Mutating a minibinder against a bacterial WYL domain-containing protein

The starting design was a 69-residue minibinder with no well-defined position on its target, a bacterial WYL domain-containing protein. All structures and binding effects described here were predicted by computer, and none was measured in a laboratory.

Target sequence: MLVPAEIFKAVLEGLLNQKSISITYHSPENEEESHREIDPYHLFNYRGTWHLIAYCHMRKGIRDFSLGRITEVKTLNEDFKKLKDFDKRDYFNSSFGIYKGQHLKNVTLRFSPVKPRWIKGQVWHKDQKAKTLRDGSLEISFPVSDFTEIKMEVLRHGDAVEVIKPKALRDLIREEAENILITY

Starting binder: EEEESFDEQLEKIAEFLEKVLKALFSSHGPIKAVDIHADDDVLIVTLQWKDGDSVFTPTFPFPIPKFRR

Predicted structure:
């Protein structure tokens, strides 16, 4: 999903100058528009999706904002300092999310043996487990906190990857594929 | 005249990121992630780069000139 150049530039300027910014954000859970004051810590692109990792003053914690859901950015004239206990390594090692809490879900992917071999060496998660099946297929399992990023990554691979578990993710992939097929 | 303005430095960063983004959006390309943050007066760009079985995380620092108000 493309991000308007104006939005990206404004967020980047806030990050570079370490100034708080005000954003208009459309939440994916309830599709409500909200205005948030945030302290931008990281612009993060994982497999084509832009994320802004920031301290949110409304929620009083670190939050992950999808840049594609930001419609307006305004730089505030307030300097900020990053929280001392923010550890970016823990954040990025938690696979696609800020928190991994009690809601981690195991995902199992199966890779076809006839697809590009570079997939075999790909690291999806630091705690992933891999198993080669008798037919040469590769299965990789790892935890995620939600399906947003893993769904997009699975779709990026087309028919080379099948979601084995959980069913909820399989259903999300099937729904997207059906919608894509209808477009053509 | 030889001082690099904030806008000129931003242009250099944008040109670098454009090349990275083109590689990132390439299906099956080696770059899997990009992280961008500021540390004091340095912008730090980190890539997640896959080459076969190896994963590298090269880091690219960009100095940020002080802005005058």
């Amino acid at each position: 999903m493309l991000v308007p150049a104006e939005i990206f530039k404004a967020v980047l300027e806030g990050l570079l100058n370490q100034k708080s910014i005000s954003i208009t954000y459309h939440s994916p859970e309830n599709e409500e528009e909200s205005h948030r004051e945030i302290d931008p810590y990281h612009l993060f692109n994982y497999r084509g999706t832009w994320h802004l990792i920031a301290y949110c003053h409304m929620r009083k914690g670190i939050r992950d904002f999808s840049l594609g859901r930001i419609t307006e950015v305004k730089t505030l004239n307030e300097d900020f300092k990053k929280l001392k206990d923010f550890d970016k390594r823990d954040y990025f090692n938690s696979s696609f999310g800020i928190y991994k809490g009690q809601h981690l879900k195991n995902v199992t992917l199966r890779f076809s043996p006839v697809k590009p071999r570079w997939i075999k060496g790909q690291v999806w998660h630091k705690d992933q487990k891999a198993k080669t099946l008798r037919d040469g297929s590769l299965e990789i399992s790892f935890p995620v906190s939600d399906f947003t990023e893993i769904k997009m990554e699975v779709l990026r691979h087309g028919d080379a990857v099948e979601v084995i578990k959980p069913k909820a993710l399989r259903d999300l992939i099937r729904e997207e594929a059906e919608n894509i097929l209808i477009t053509y | 005249e030889e001082e690099e303005s904030f806008d000129e430095q931003l242009e250099k960063i944008a040109e670098f990121l454009e090349k990275v983004l083109k590689a990132l959006f390439s299906s099956h390309g080696p770059i899997k992630a990009v992280d961008i943050h500021a540390d004091d007066d340095v912008l730090i760009v980190t890539l997640q780069w896959k080459d076969g079985d190896s994963v590298f995380t090269p880091t690219f620092p960009f100095p940020i000139p002080k802005f005058r108000r």

Each trial mutated the parent, meaning the best design so far, and was compared with it. Mutated positions always belong to the binder.

Trial 1 made K32N in the binder's first strand, where no partner could be assigned to the lysine in the unsettled complex. The variant ranked better and became the parent. N32 paired backbone to backbone with target R47 and made a further hydrogen bond to it. Backbone pairing does not require asparagine, so the benefit may have come from that further bond or from removing a positive charge beside an arginine.

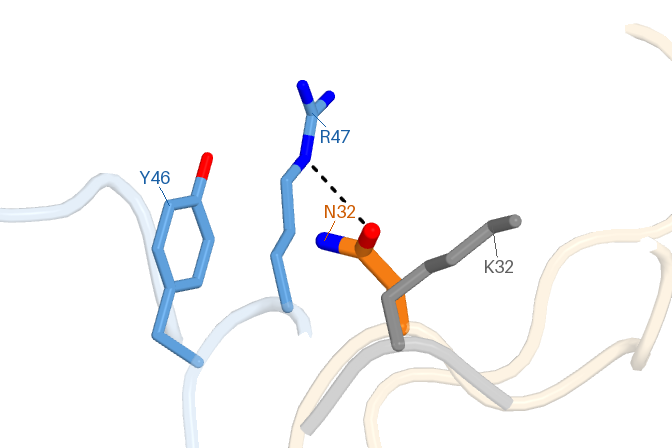
K32N near target Y46 and R47, with the old side chain in gray, the new one in orange and target residues in blue. In every panel, a dashed line is a polar contact in that particular model; the text follows the consensus of the predictions, so the two can differ.

Trial 2 combined L21F/A38L/D40N. In the helix, L21 had rested on target W50. Strand residue A38 had touched target L15 and made a backbone hydrogen bond to K82, while loop residue D40 had made one to target Q18. The ranking stayed about level, and the parent was kept. F21 reached target F8 as well as W50, and L38 traded L15 for Q18 while keeping the K82 bond. However, N40 had no lasting partner, and binder F25 left target G48. Gains and losses may have cancelled.

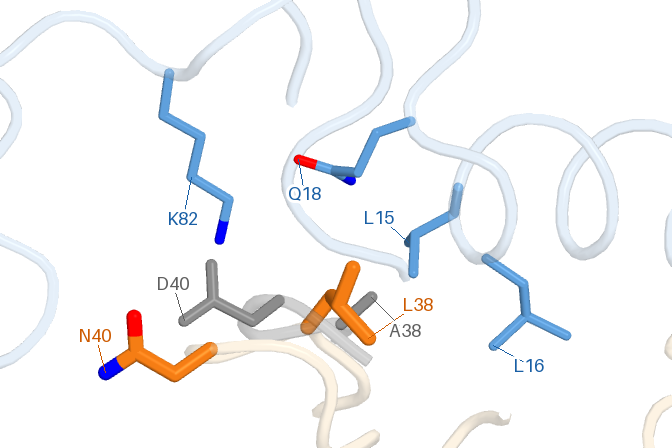
A38L/D40N with target L15, L16, Q18 and K82.

Trial 3 tested K50E in the second strand, where the lysine had sat near the like charge of target R47. The reversal was expected neither to help nor to hurt, and was dropped. E50 formed no steady contact, so an opposite charge had not been enough to create a salt bridge.

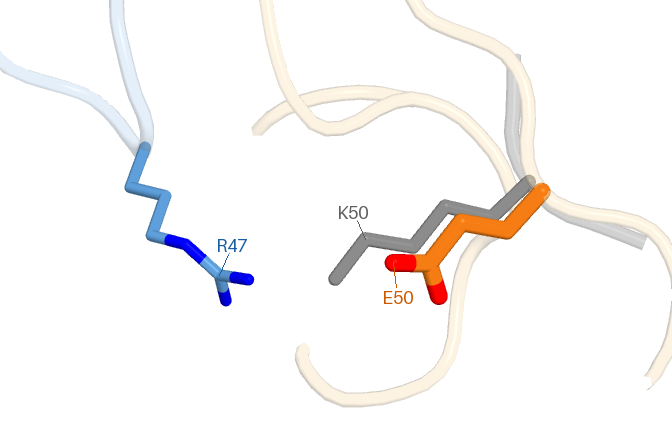
K50E with target R47.

In trial 4, A38M replaced the alanine that touched target L15 and bonded to K82. This design ranked better and took over as parent. M38 kept the backbone bond and lay across target L15, L16 and Q18. Its long, flexible side chain probably fitted this largely nonpolar patch better than short alanine or branched leucine, although leucine had been tested only alongside other mutations.

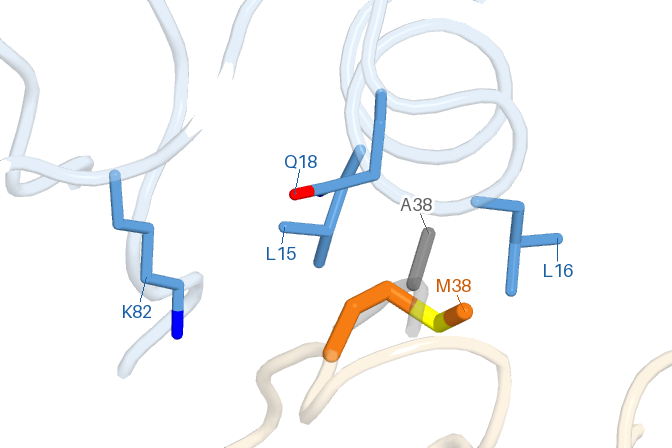
A38M with target L15, L16, Q18 and K82.

Trial 5 introduced F25L at a helix position that had leaned on target G48. The ranking hardly moved, so phenylalanine stayed. L25 made no consistent contact, suggesting that the ring's touch on the glycine contributed little.

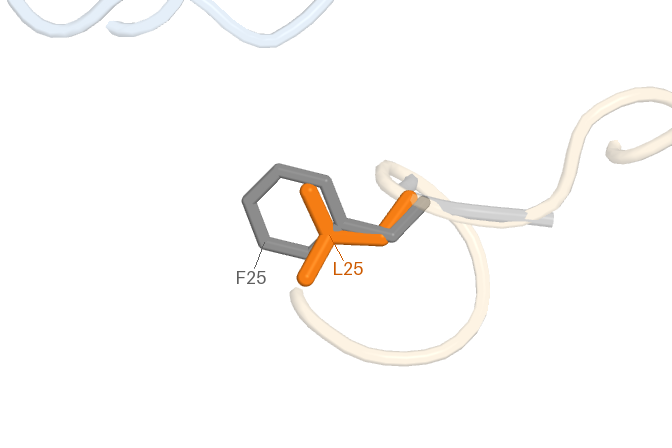
F25L, with no target residue near enough to draw.

Trial 6 made T57Y in a loop, where threonine had packed against target Q102 and hydrogen-bonded to it. The mutation was expected to help and was carried forward. The binder shifted, and Y57 settled against target Y99. Contact between aromatic rings was a plausible reason, though the movement may also have contributed.

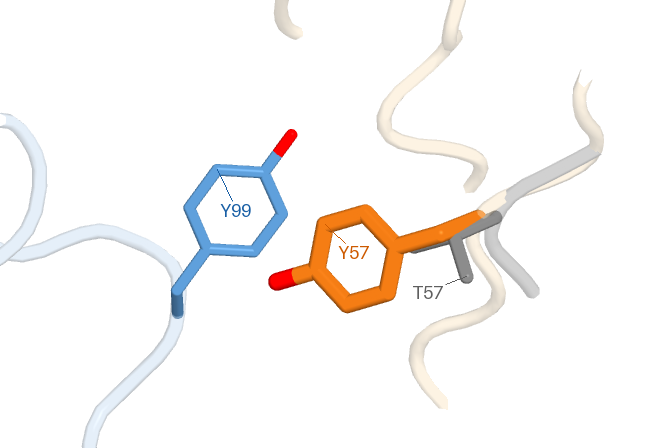
T57Y with target Y99.

Trial 7 tried L17I at a helix position with no regular target partner. It ranked about the same and was not retained. I17 reached target W50, but the binder moved and its L24 lost contact with target N45, perhaps offsetting the gain.

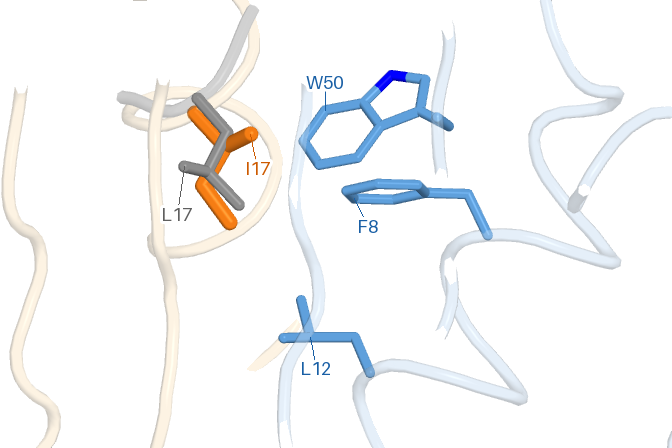
L17I with target F8, L12 and W50.

In trial 8, L43E changed a second-strand leucine that had packed against target L16. The variant ranked far worse and was discarded. E43 only grazed L16, and the binder slid. Its F6 gained target E13, but its L24, H37 and M38 lost target N45, K88 and L15, respectively. A carboxylate is costly to strip of water, and placing one against a nonpolar patch probably unsettled the wider interface.

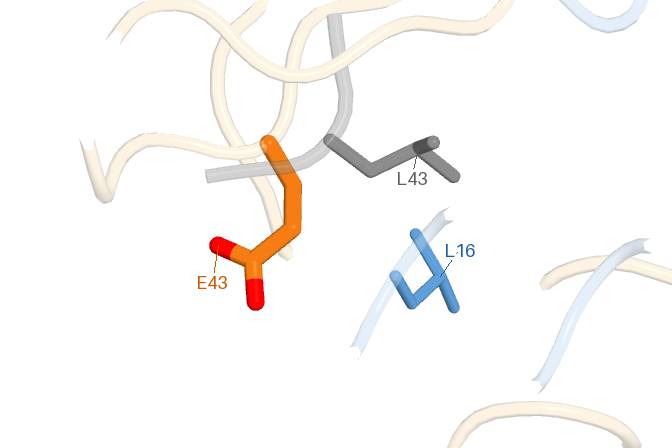
L43E with target L16.

Trial 9 made R69A at the binder's C terminus, where arginine had only brushed target N17. No appreciable effect was predicted, and the parent stood. A69 had no stable contact, consistent with a peripheral position that had little to lose.

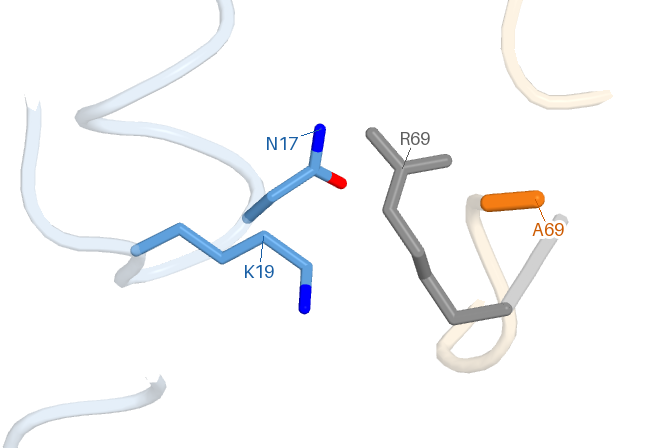
R69A with target N17 and K19.

Trial 10 placed H37Y in the first strand. The histidine had packed against target H42 and K88 and hydrogen-bonded to K88. Tyrosine ranked better, giving a new parent. Y37 kept the same packing partners without the hydrogen bond. The contacts alone did not explain the gain, though a larger ring may have covered those residues more fully.

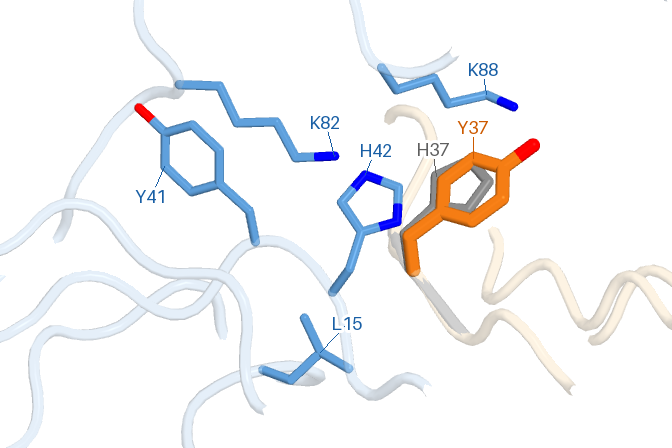
H37Y with target L15, Y41, H42, K82 and K88.

Trial 11 tested Y57E. In this parent, the tyrosine lay against target Y99 and hydrogen-bonded to its backbone. The mutation was expected to hurt and was rejected. E57 still touched Y99 and formed a salt bridge with target R89, but the backbone bond was gone. The charge pair apparently could not replace the tyrosine's ring and hydroxyl.

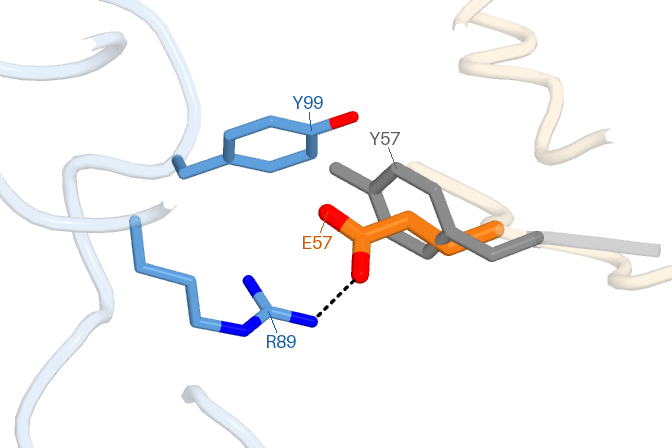
Y57E with target R89 and Y99.

Trial 12 introduced L24Y in the helix, where leucine had rested against target N45. It ranked worse, leaving the parent in place. Y24 kept that packing and hydrogen-bonded to N45 and to the backbone of target R47 and G48, while binder D35 lost its contact with target F92. The bulkier residue may have disturbed the fit of the first strand, and new hydrogen bonds must also repay those lost with water.

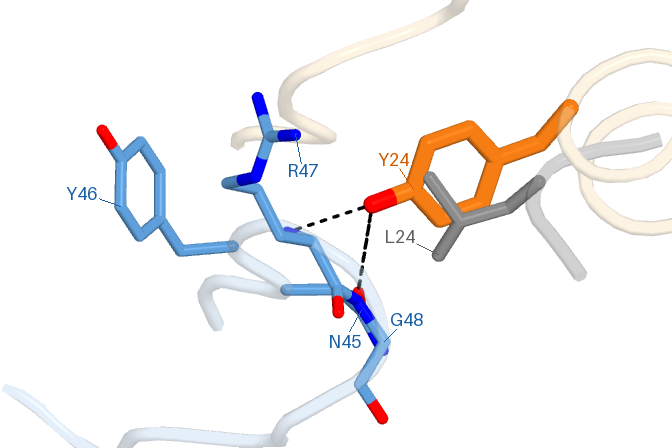
L24Y with target N45, Y46, R47 and G48.

Trial 13 applied L43E to the parent that now carried Y37, with the leucine still lying on target L16. The result ranked far worse and was set aside. This time no reliable binding arrangement emerged at all, strengthening the inference that this nonpolar site could not accommodate the charge.

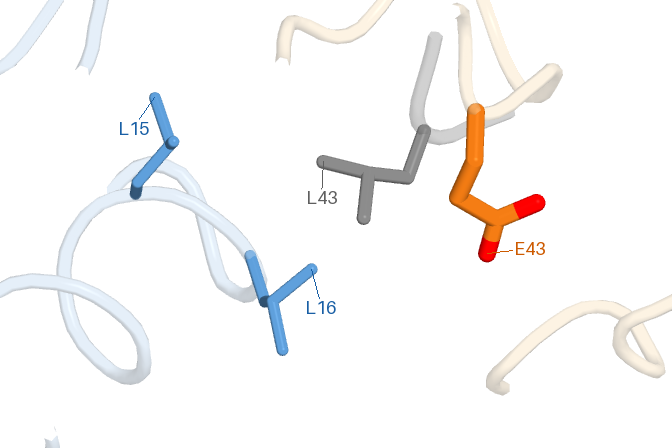
L43E, overlaid on the parent's pose, with target L15 and L16.

Trial 14 combined L10F/F56Y/P61E. Helix residue L10 had lightly touched target L12 and L16, while strand residues F56 and P61 had no steady partners. The set left the ranking essentially unchanged and was not kept. F10 packed against target K9, L12 and L16, and binder I13 gained L16, whereas Y56 and E61 stayed out of contact. Either the added packing was worth little or the other mutations offset it.

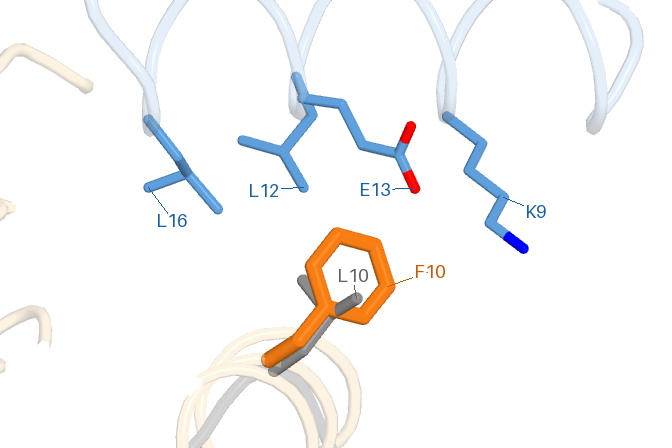
L10F with target K9, L12, E13 and L16.

Trial 15 made V55I in the third strand, where valine had no persistent target contact. The variant ranked level with the parent, which was retained. The binder shifted, and I55 just reached target H103, probably too lightly to matter.

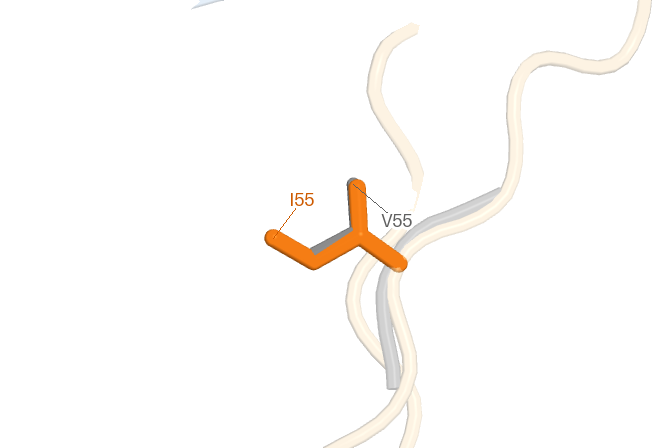
V55I, with no target residue near enough to draw.

Trial 16 changed the helix with L10F/L17I/L21M. L10 had skimmed target L12 and L16, L17 had lacked a steady partner, and L21 had rested on target W50. Together the mutations ranked better, and all were carried forward. On the target, F10 covered K9, L12, E13 and L16, I17 met F8, L12 and W50, and M21 touched N45 and W50. Binder I13 also gained target L16. A more continuous nonpolar face was the likely reason, but no single mutation could be credited. L17I alone and L10F in another combination had brought no gain, and L21M was never isolated.

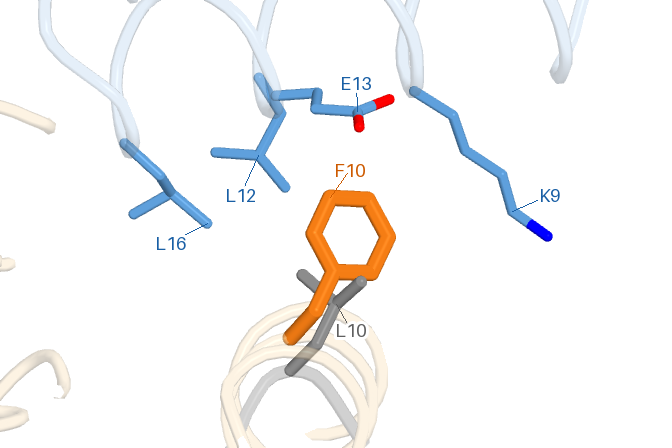
L10F with target K9, L12, E13 and L16.

Trial 17 tested Y57I, replacing a tyrosine that now packed against target Y99 and Q102 and bonded to the Y99 backbone. A large loss in predicted binding followed, and the parent was kept. I57 had no steady contact, and the binder moved. Its F6 exchanged target N17 for K9, its F10 exchanged target E13 and L16 for F8, and its D7 formed a salt bridge with K9. Like threonine and glutamate, isoleucine fell short of tyrosine, suggesting that the ring and hydroxyl helped hold the whole binder in place.

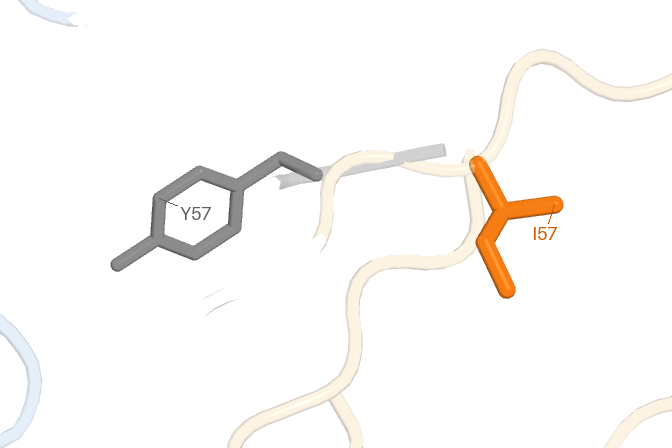
Y57I, with no target residue near enough to draw.

The best design overall came from trial 16 and carried L10F/L17I/L21M/K32N/H37Y/A38M/T57Y. It ranked far better than the start and had a confidently predicted interface.

Final binder: EEEESFDEQFEKIAEFIEKVMKALFSSHGPINAVDIYMDDDVLIVTLQWKDGDSVFYPTFPFPIPKFRR

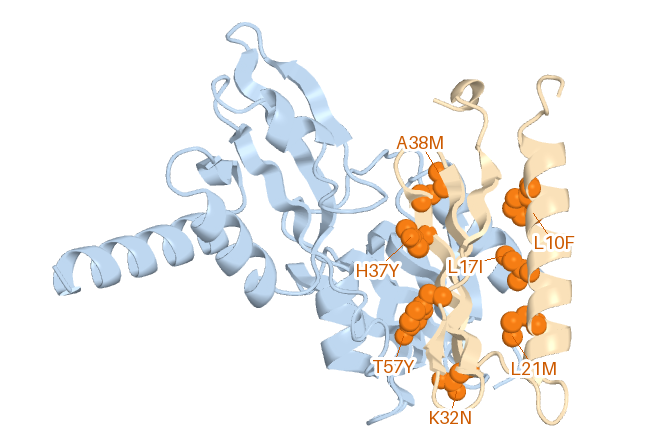
The final complex, with the target in pale blue, the binder in pale orange and side chains that differ from the start as orange spheres.

For this target, the predictions favored a binder strand running along the target's strand edge, with binder N32, V34 and I36 pairing through their backbones to target R47, N45 and L43. Asparagine was preferred to lysine at position 32, and tyrosine to histidine at 37, against target H42 and K88. Between them, binder D35 hydrogen-bonded to target H42 and Y99, although it was never varied.

Beside that strand, the predictions favored nonpolar cover for target F8, L12, L15, L16 and W50, supplied by binder M38 and L43 and a helix face bearing F10, I13, I17 and M21. They also favored tyrosine at binder position 57, offering both a ring and a hydrogen bond to target Y99. The changes to avoid were glutamate at 43, glutamate or isoleucine at 57, and tyrosine at 24. The mutations tried at 25, 50, 55 and 69 made little predicted difference, and extra hydrogen bonds or salt bridges did not make up for disturbed packing.